Designing a minibinder against a MarR family regulator

How does a small helical protein grip a surface where oily side chains lie among charged ones? It must cover aromatic and aliphatic groups while leaving nearby acids, bases and backbone groups with either a partner or water. The target posing this problem is a MarR family winged helix-turn-helix transcriptional regulator from Comamonadaceae.

Target sequence: MSTHRQSILTRSEITVGYRLSYLANFFVGPLYSEVTRRTGLARSEFVVIFCLKHLGILMAQDICEITGRPKNSISQAVTKLVRQGLIEKQVDSADGRRAPLKITPTGESLYTDIIPLFQQREQAMLSVLTDREREQFERLLGKLVMRTDHWEQTESPRE

Starting binder, 64 residues: MELSEEAQELYGIIMSALALSGQVTRKSPEKASRFFVKYAYRKGIITKEQAKMLNEALDEEYAQ

Folding the sequences together gives this model.
Amino acid sequence: MSTHRQSILTRSEITVGYRLSYLANFFVGPLYSEVTRRTGLARSEFVVIFCLKHLGILMAQDICEITGRPKNSISQAVTKLVRQGLIEKQVDSADGRRAPLKITPTGESLYTDIIPLFQQREQAMLSVLTDREREQFERLLGKLVMRTDHWEQTESPRE
Amino acid sequence: MELSEEAQELYGIIMSALALSGQVTRKSPEKASRFFVKYAYRKGIITKEQAKMLNEALDEEYAQ
């Protein structure tokens, strides 16, 4: 048995928070390492493809607003993706500087090849739970996520 | 006010993109939500009245 996993379960000053951090890092890290190994794409580049695949034609500014990523990060990702033929700029005769972006057929094929990795990893992670446990886990996790504003109010007391 | 299934699905897609980005900050949920309202209205998925009400709710939630 791994001593590392056992130590995560040991009670400490912050038990739930440490467990959440461990789980998230273990899910995300190896997943994106494999995506990069197969495609050469960084996380920001995959997220741009995700946005265009699901939302259609977007401006780079739209992707910044959706993702919270800085303009420079999105600009670099777009430049690489255009160079690789995974997305394309749509020429606007009135304003060529702010060309809308569209996923190409090659980009769609790449997305279709990669998304099963995400689905398979999630299913593997959840497979140690019963159906009832999975439903409860998803519900409780959602409850916490939906009230992050409440955390902010509680942590920011009066002057 | 109740949003259609199409509007709810669109919001879910936008929030999934935010989560996948790994850049959740104090400000990013507001920006993604305001994009949802703008985009959904432009696509005819929500009405002008729904867009107004959603923006007012966001203004109140993220004021200060």
């Amino acid at each position: 048995m791994s001593t590392h996993r056992q130590s995560i379960l040991t009670r400490s000053e912050i038990t739930v928070g440490y467990r959440l951090s461990y789980l998230a890092n273990f899910f995300v890290g190896p997943l994106y390492s494999e995506v990069t190994r197969r495609t050469g794409l960084a996380r920001s580049e995959f997220v741009v493809i995700f946005c265009l695949k699901h939302l259609g034609i977007l401006m780079a500014q739209d992707i910044c607003e959706i993702t919270g990523r800085p303009k420079n990060s999105i600009s670099q990702a777009v430049t690489k993706l255009v160079r690789q033929g995974l997305i394309e700029k749509q020429v606007d005769s009135a304003d060529g500087r702010r060309a809308p972006l569209k996923i190409t057929p090659t980009g769609e094929s790449l997305y279709t090849d990669i998304i099963p990795l995400f689905q398979q990893r999630e299913q593997a992670m959840l497979s140690v739970l019963t159906d009832r446990e999975r439903e409860q886990f998803e519900r409780l996790l959602g409850k916490l996520v939906m009230r992050t504003d409440h955390w902010e109010q509680t942590e920011s007391p009066r002057e | 006010m109740e949003l259609s299934e199409e509007a709810q699905e669109l919001y879910g897609i936008i929030m999934s993109a935010l989560a996948l980005s790994g850049q959740v900050t104090r400000k990013s949920p507001e920006k993604a939500s305001r994009f949802f309202v703008k985009y959904a209205y432009r696509k005819g998925i929500i009405t002008k009245e729904q867009a107004k009400m959603l923006n007012e709710a966001l203004d109140e939630e993220y004021a200060q």

All structures and outcomes here are computed, and none has been checked by experiment. Each mutant is built on the best design so far, the incumbent, and compared with it. Changes are always in the binder.

Is Ala17Pro + Gln23Ala predicted to bind more tightly than the starting design? No, far less tightly. Ala17, in the first helix, rests on target Phe50, and Gln23, in the following loop, on target Arg69. The mutant cannot be placed reliably. Proline lacks a backbone NH and may disrupt the helix, though either change could be responsible.

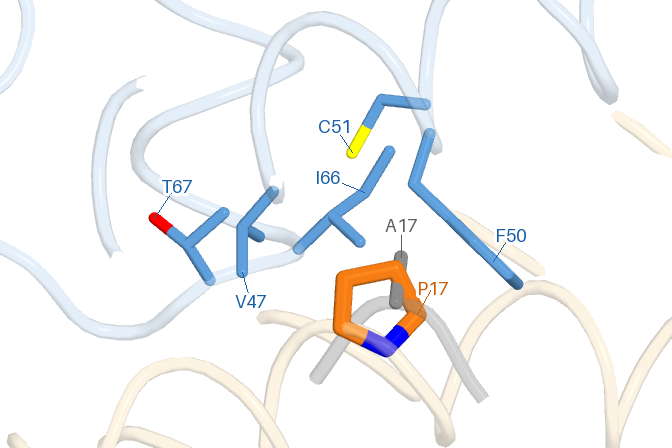
Ala17Pro near target Phe50 and Ile66, with the old side chain gray, the new one orange and target residues blue. The close-ups each come from a single predicted structure, whose polar contacts are dashed; the discussion ignores those that don't recur across predictions.

Would Ala7Ile + Ile14Phe + Gln23Lys be a gain or a loss? A large predicted loss. Ala7 has no consistent partner, while Ile14 lies against target Leu55. No dependable complex emerges, but phenylalanine might crowd that leucine, and lysine might repel target Arg69.

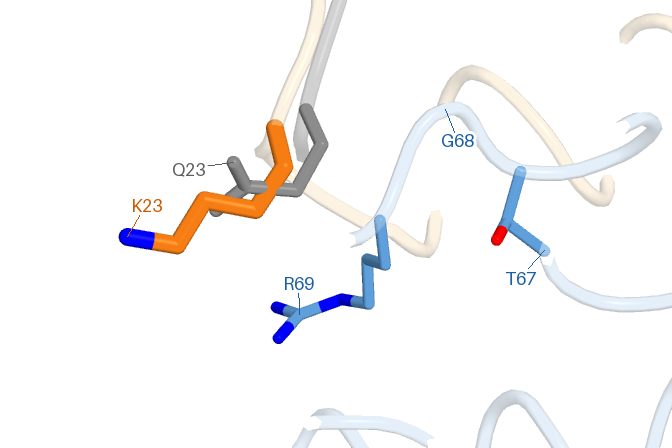
Gln23Lys beside target Gly68 and Arg69.

Which should bind more strongly, Gln23Arg + Ala32Gly or the incumbent? The incumbent, by prediction. Arg23 sets positive charge beside target Arg69. In the second helix, Gly32 gives up alanine's packing on target Ile66 and its backbone hydrogen bond with target Glu65. Both plausibly hurt, despite a new salt bridge from binder Arg42 to target Asp62.

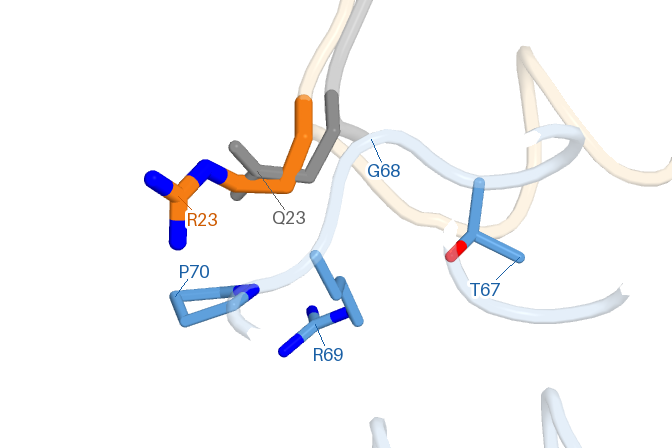
Gln23Arg beside target Arg69 and Pro70.

Does Ala19Ile + Ala32Gly + Phe35Lys tighten modelled binding? No, it weakens it greatly, leaving no trustworthy pose. Ala19 only grazes target Arg43, but Phe35 covers target Leu58, Asp62 and Ile66. A flexible, charged lysine is probably a poor substitute for that ring, and glycine again removes the methyl at 32.

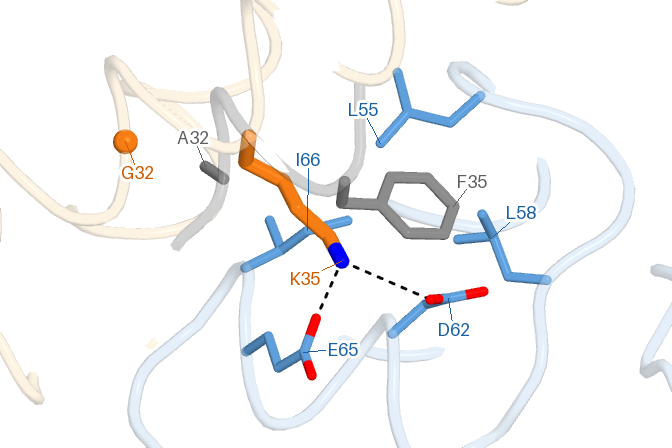
Phe35Lys and Ala32Gly near target Leu58, Asp62 and Ile66.

Is Leu10Ala + Phe35Tyr + Lys38Glu a gain or a loss? A predicted loss. Tyr35 hydrogen-bonds to target Asp62 but leaves Leu58, and Ala10 loses a faint touch on target Leu55. Glu38 forfeits lysine's salt bridge with target Glu65, a likely cost on this acidic stretch.

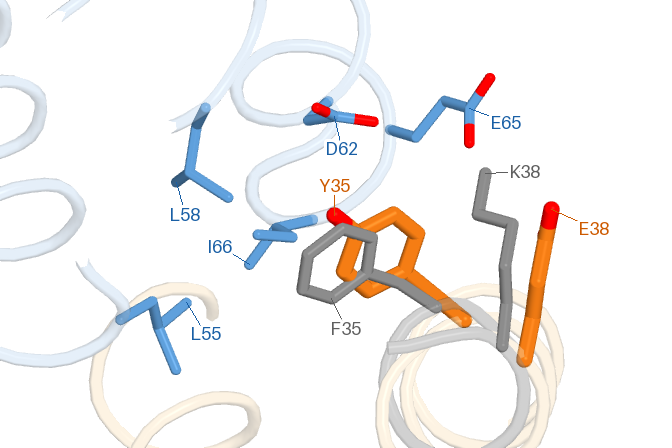
Phe35Tyr and Lys38Glu near target Asp62 and Glu65.

How does Gln23Asp + Phe35Tyr rank against the incumbent? The incumbent is predicted to be far stronger. Asp23 forms a salt bridge with target Arg69, while Tyr35 again leaves target Leu58 and here makes no hydrogen bond. The contacts hardly explain so large a drop, but an attractive charge pair evidently guarantees nothing.

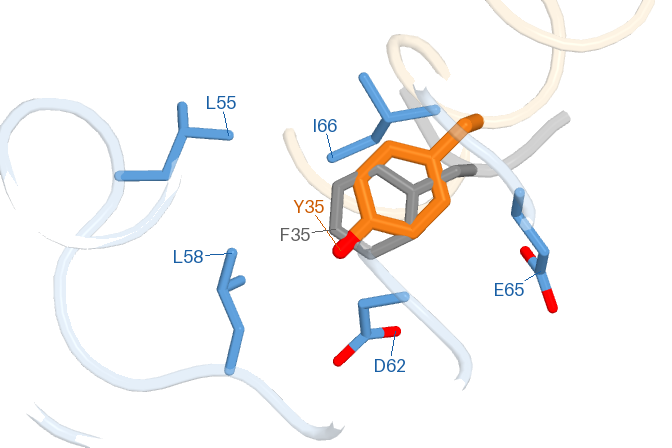
Phe35Tyr among target Leu58, Asp62, Glu65 and Ile66.

Should Leu18Thr + Gly22Gln + Ser28Glu bind more tightly? No, the prediction is much weaker, with no settled placement. Leu18 packs on target Thr67, loop residue Gly22 brushes target Arg43, and Ser28 skims target Glu65 and Gly68. Lost packing, a constrained turn or repulsion between glutamates could each contribute.

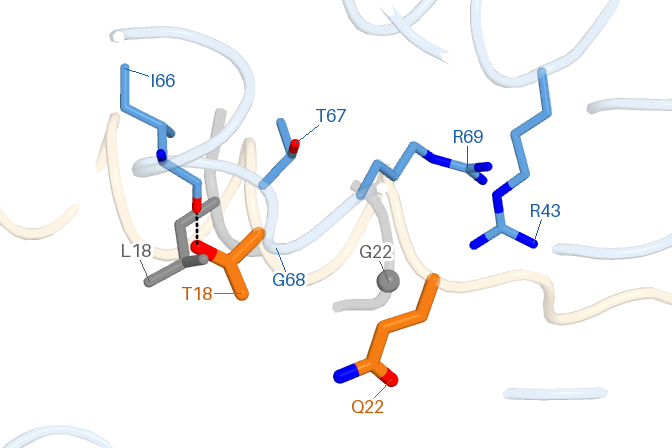
Leu18Thr and Gly22Gln near target Arg43 and Thr67.

Would Ser28Thr + Pro29Val + Lys31Arg help or hurt? It is a predicted gain, and becomes the incumbent. Thr28 now packs on target Gly68, perhaps because its extra methyl reaches the exposed backbone. Arg31 lies on target Glu65 as lysine did, and position 29 still has no steady partner. Binder Phe35 adds contact with that glutamate, while binder Arg26 loses its salt bridge to target Glu152. No single change can claim the credit.

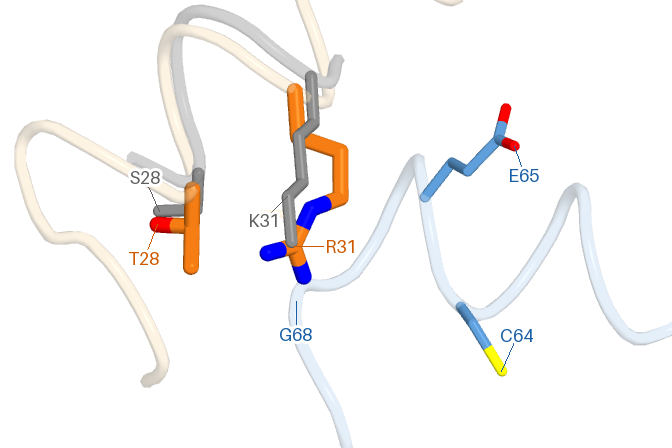
Lys31Arg and Ser28Thr near target Glu65 and Gly68.

Which is stronger, Ser21Leu + Arg26Ser + Phe35Arg or the new incumbent? The incumbent, by a wide computed margin. Ser21 nestles among target Val47, Thr67 and Arg69, hydrogen-bonding to the Thr67 backbone, which leucine's side chain cannot do. The ring at 35 also goes, as does the charge at 26, here near target Arg158. Without a credible pose, blame remains shared.

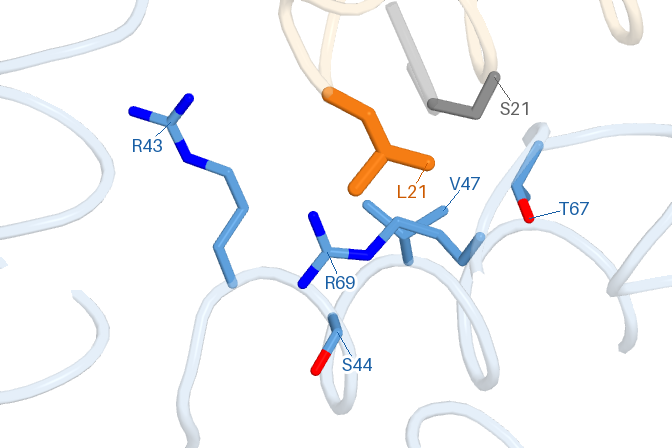
Ser21Leu among target Val47, Thr67 and Arg69.

Is Leu20Phe + Lys38Glu expected to bind more tightly? No, less tightly. Phe20 keeps leucine's backbone hydrogen bonds to target Tyr32 and Arg43 and its packing on Phe50, and also reaches target Phe118. Glu38 again loses the bridge to target Glu65, making it the likelier cause, although the ring is not tested alone.

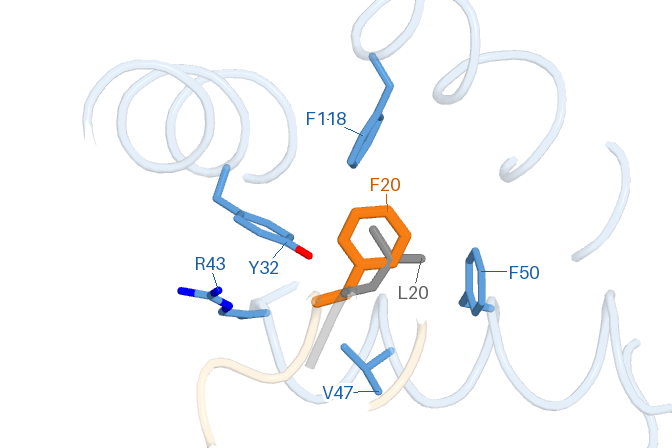
Leu20Phe near target Tyr32, Phe50 and Phe118.

Is Ile14Val + Arg31Trp + Ala32Gln a gain or a loss? A modelled loss. Trp31 extends from target Glu65 to Gly68, and Gln32 keeps alanine's contacts. However, the shorter Val14 no longer reaches target Leu55, and the positive charge at 31 is gone, which may outweigh the added surface.

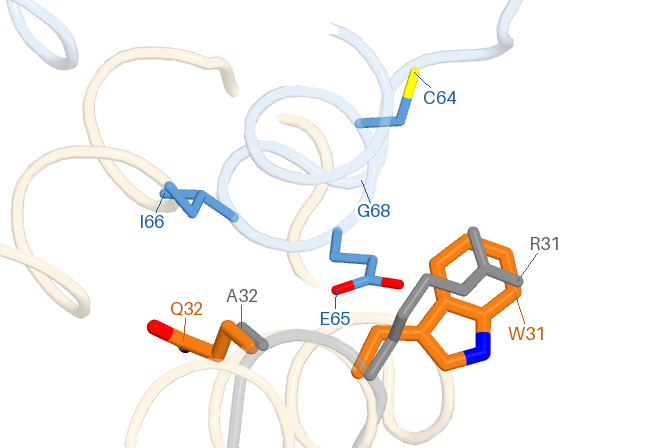
Ala32Gln and Arg31Trp near target Glu65, Ile66 and Gly68.

Where does Leu18Ile + Lys38Arg stand against the incumbent? Below it in predicted strength. Arg38 preserves the salt bridge with target Glu65, but Ile18 only grazes target Ile66 and Thr67. Isoleucine branches nearer the backbone than leucine, so shape may matter here as much as oiliness.

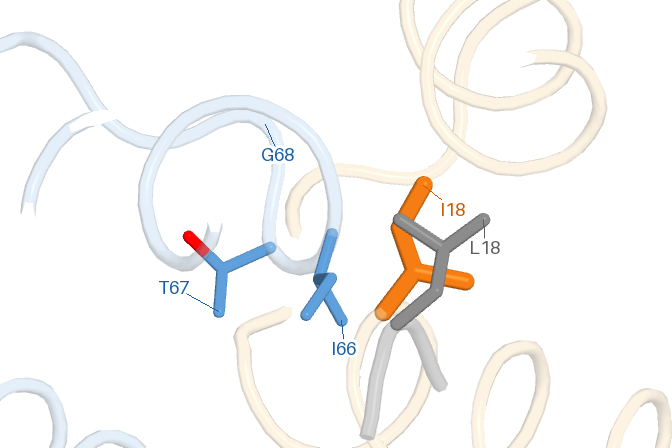
Leu18Ile beside target Ile66 and Thr67.

Does Met53Glu + Glu61Gln bind more tightly in the prediction? Yes, and it becomes the incumbent. Both positions lie in the third helix, and 53 makes no consistent target contact either way. Glu61 held negative charge near target Asp149, whereas neutral Gln61 just brushes it. Binder Arg26 also regains its bridge to target Glu152. Relieved repulsion is a reasonable inference, though Glu53 may contribute indirectly.

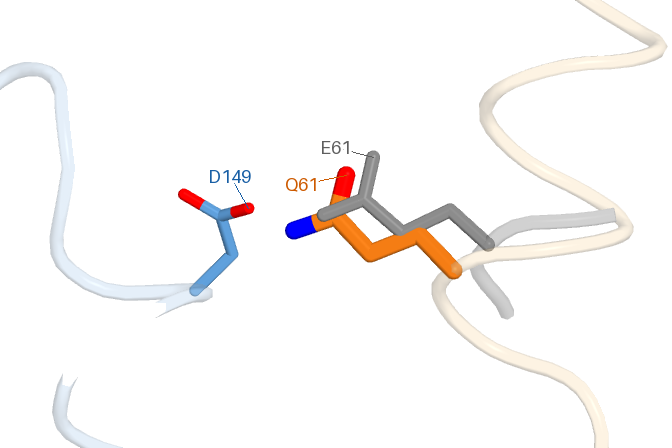
Glu61Gln beside target Asp149.

Would Ser21Gln + Arg26Asn + Tyr39Trp be a gain or a loss? A steep predicted loss. Gln21 reaches target Ser44 and hydrogen-bonds to Arg69, but drops serine's bond to the Thr67 backbone. Asn26 cannot form the salt bridge with target Glu152. Trp39 still packs on target Leu58, yet lacks the hydroxyl that bonded to the Leu55 backbone. The larger residues apparently cannot replace these precise polar links.

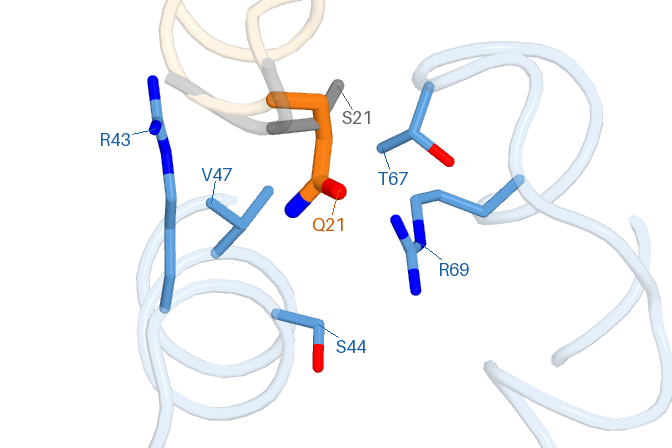
Ser21Gln among target Ser44, Val47, Thr67 and Arg69.

Which binds more strongly, Ile14Met + Leu18Asn + Ala32Phe or the incumbent? The prediction prefers the incumbent. Met14 keeps target Leu55 and adds Ile66, while Phe32 stays on target Ile66 and makes a backbone hydrogen bond with Glu65. Asn18 trades packing on target Thr67 for a bond to its backbone, perhaps a poor exchange, since asparagine must shed water to make it.

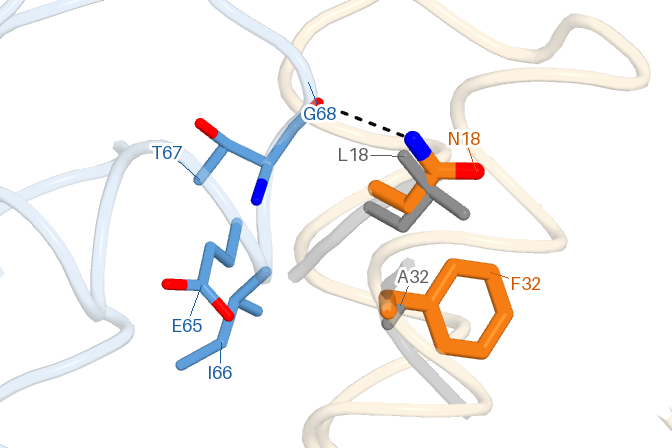
Leu18Asn and Ala32Phe near target Glu65, Ile66 and Thr67.

Should Ala17Val + Arg31Lys bind more tightly? No, less tightly, as modelled. Position 31 only skims target Glu65 either way. Val17 adds target Cys51 and Ile66 to alanine's contact with Phe50, but binder Ser16, Ser21 and Ala32 lose packing on target Phe50, Arg69 and Ile66, respectively. The extra bulk may wedge the surfaces apart.

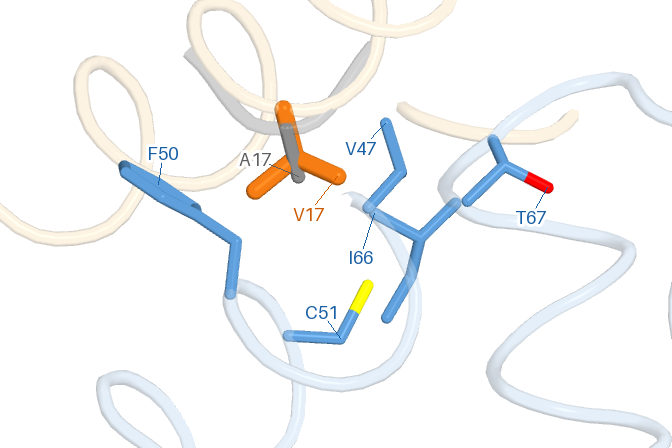
Ala17Val among target Phe50, Cys51 and Ile66.

Is Ile14Met + Leu18Ser a gain or a loss? A large computed loss. Met14 holds target Leu55 as isoleucine did, but little Ser18 scarcely reaches target Thr67. The earlier Met14 mutant fell less far, which points, without proof, to the missing leucine.

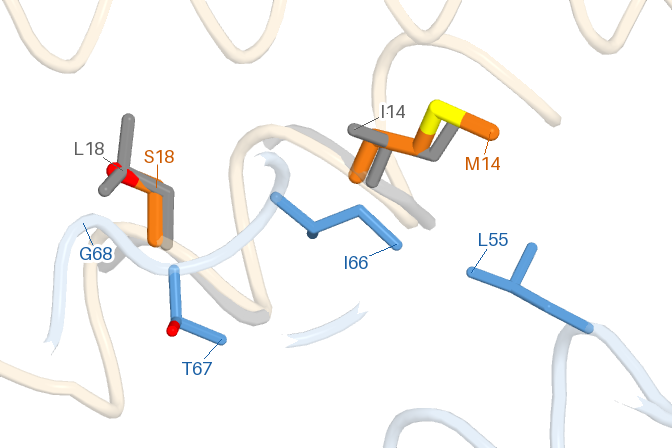
Ile14Met and Leu18Ser near target Leu55 and Thr67.

How does Ile13Leu + Ala17Glu compare with the incumbent? The incumbent is expected to bind more strongly. Leu13 retains packing on target His54 and Leu55. Glu17 hydrogen-bonds to that histidine, but pushes a charge among target Phe50, Cys51 and Ile66, probably at a cost. As with valine, binder Ser16 slips off target Phe50.

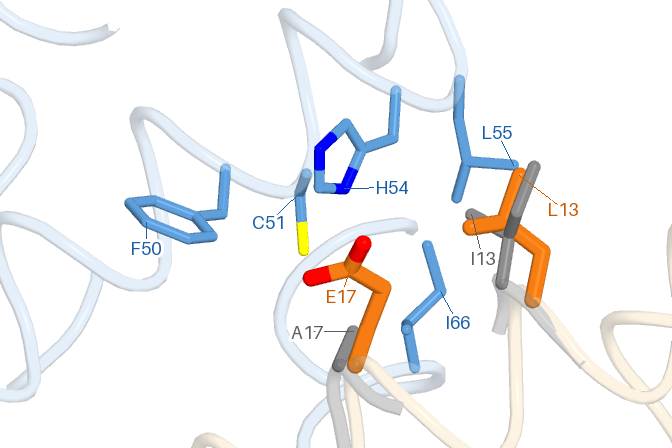
Ala17Glu and Ile13Leu near target Phe50, His54 and Leu55.

Is Leu18Phe + Tyr39Gln + Gln61His predicted to bind more tightly? No, far less tightly. His61 packs on target Asp149 and hydrogen-bonds to Glu152. However, Phe18 makes only glancing contact with target Thr67, and Gln39 loses tyrosine's grip on target Leu58 and the Leu55 backbone. Those losses plausibly dominate.

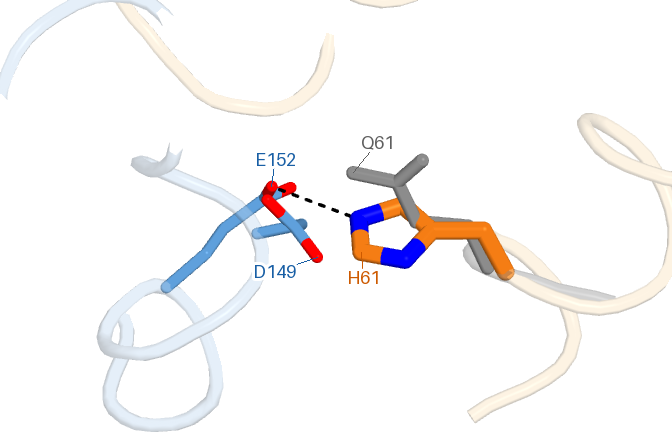
Gln61His beside target Asp149 and Glu152.

The best design therefore carries Ser28Thr + Pro29Val + Lys31Arg + Met53Glu + Glu61Gln. It is predicted to bind far better than the start, through a confidently modelled interface.

Final sequence: MELSEEAQELYGIIMSALALSGQVTRKTVERASRFFVKYAYRKGIITKEQAKELNEALDEQYAQ

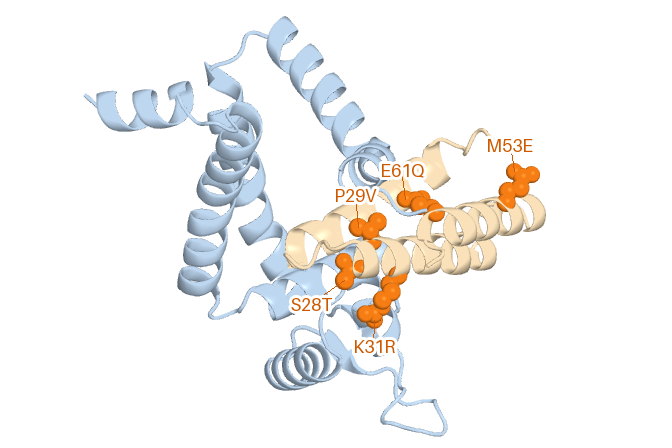
The final complex, with the target pale blue, the binder pale orange and side chains that differ from the start as orange spheres.

What does this target want? Since changes always came in groups, each preference is an inference. In the binder's first helix, the predictions favor aliphatic side chains at 13 and 14 against target Leu55, a small alanine at 17 and leucine at 20 against target Phe50, and leucine at 18 on target Thr67. Position 21 suits a small hydroxyl that can bond to that threonine's backbone.

Further along the binder, they favor neutral glutamine at 23, arginine at 26 for target Glu152, threonine at 28 on target Gly68, and alanine at 32 with phenylalanine at 35 over target Ile66. Positive charge at 38 suits target Glu65, tyrosine at 39 reaches the target's Leu55 backbone, and glutamine at 61 sits comfortably near target Asp149. The predictions argue against enlarging 17 or 21, replacing Leu18, placing like charges together, and giving up well-fitted packing merely to add a hydrogen bond.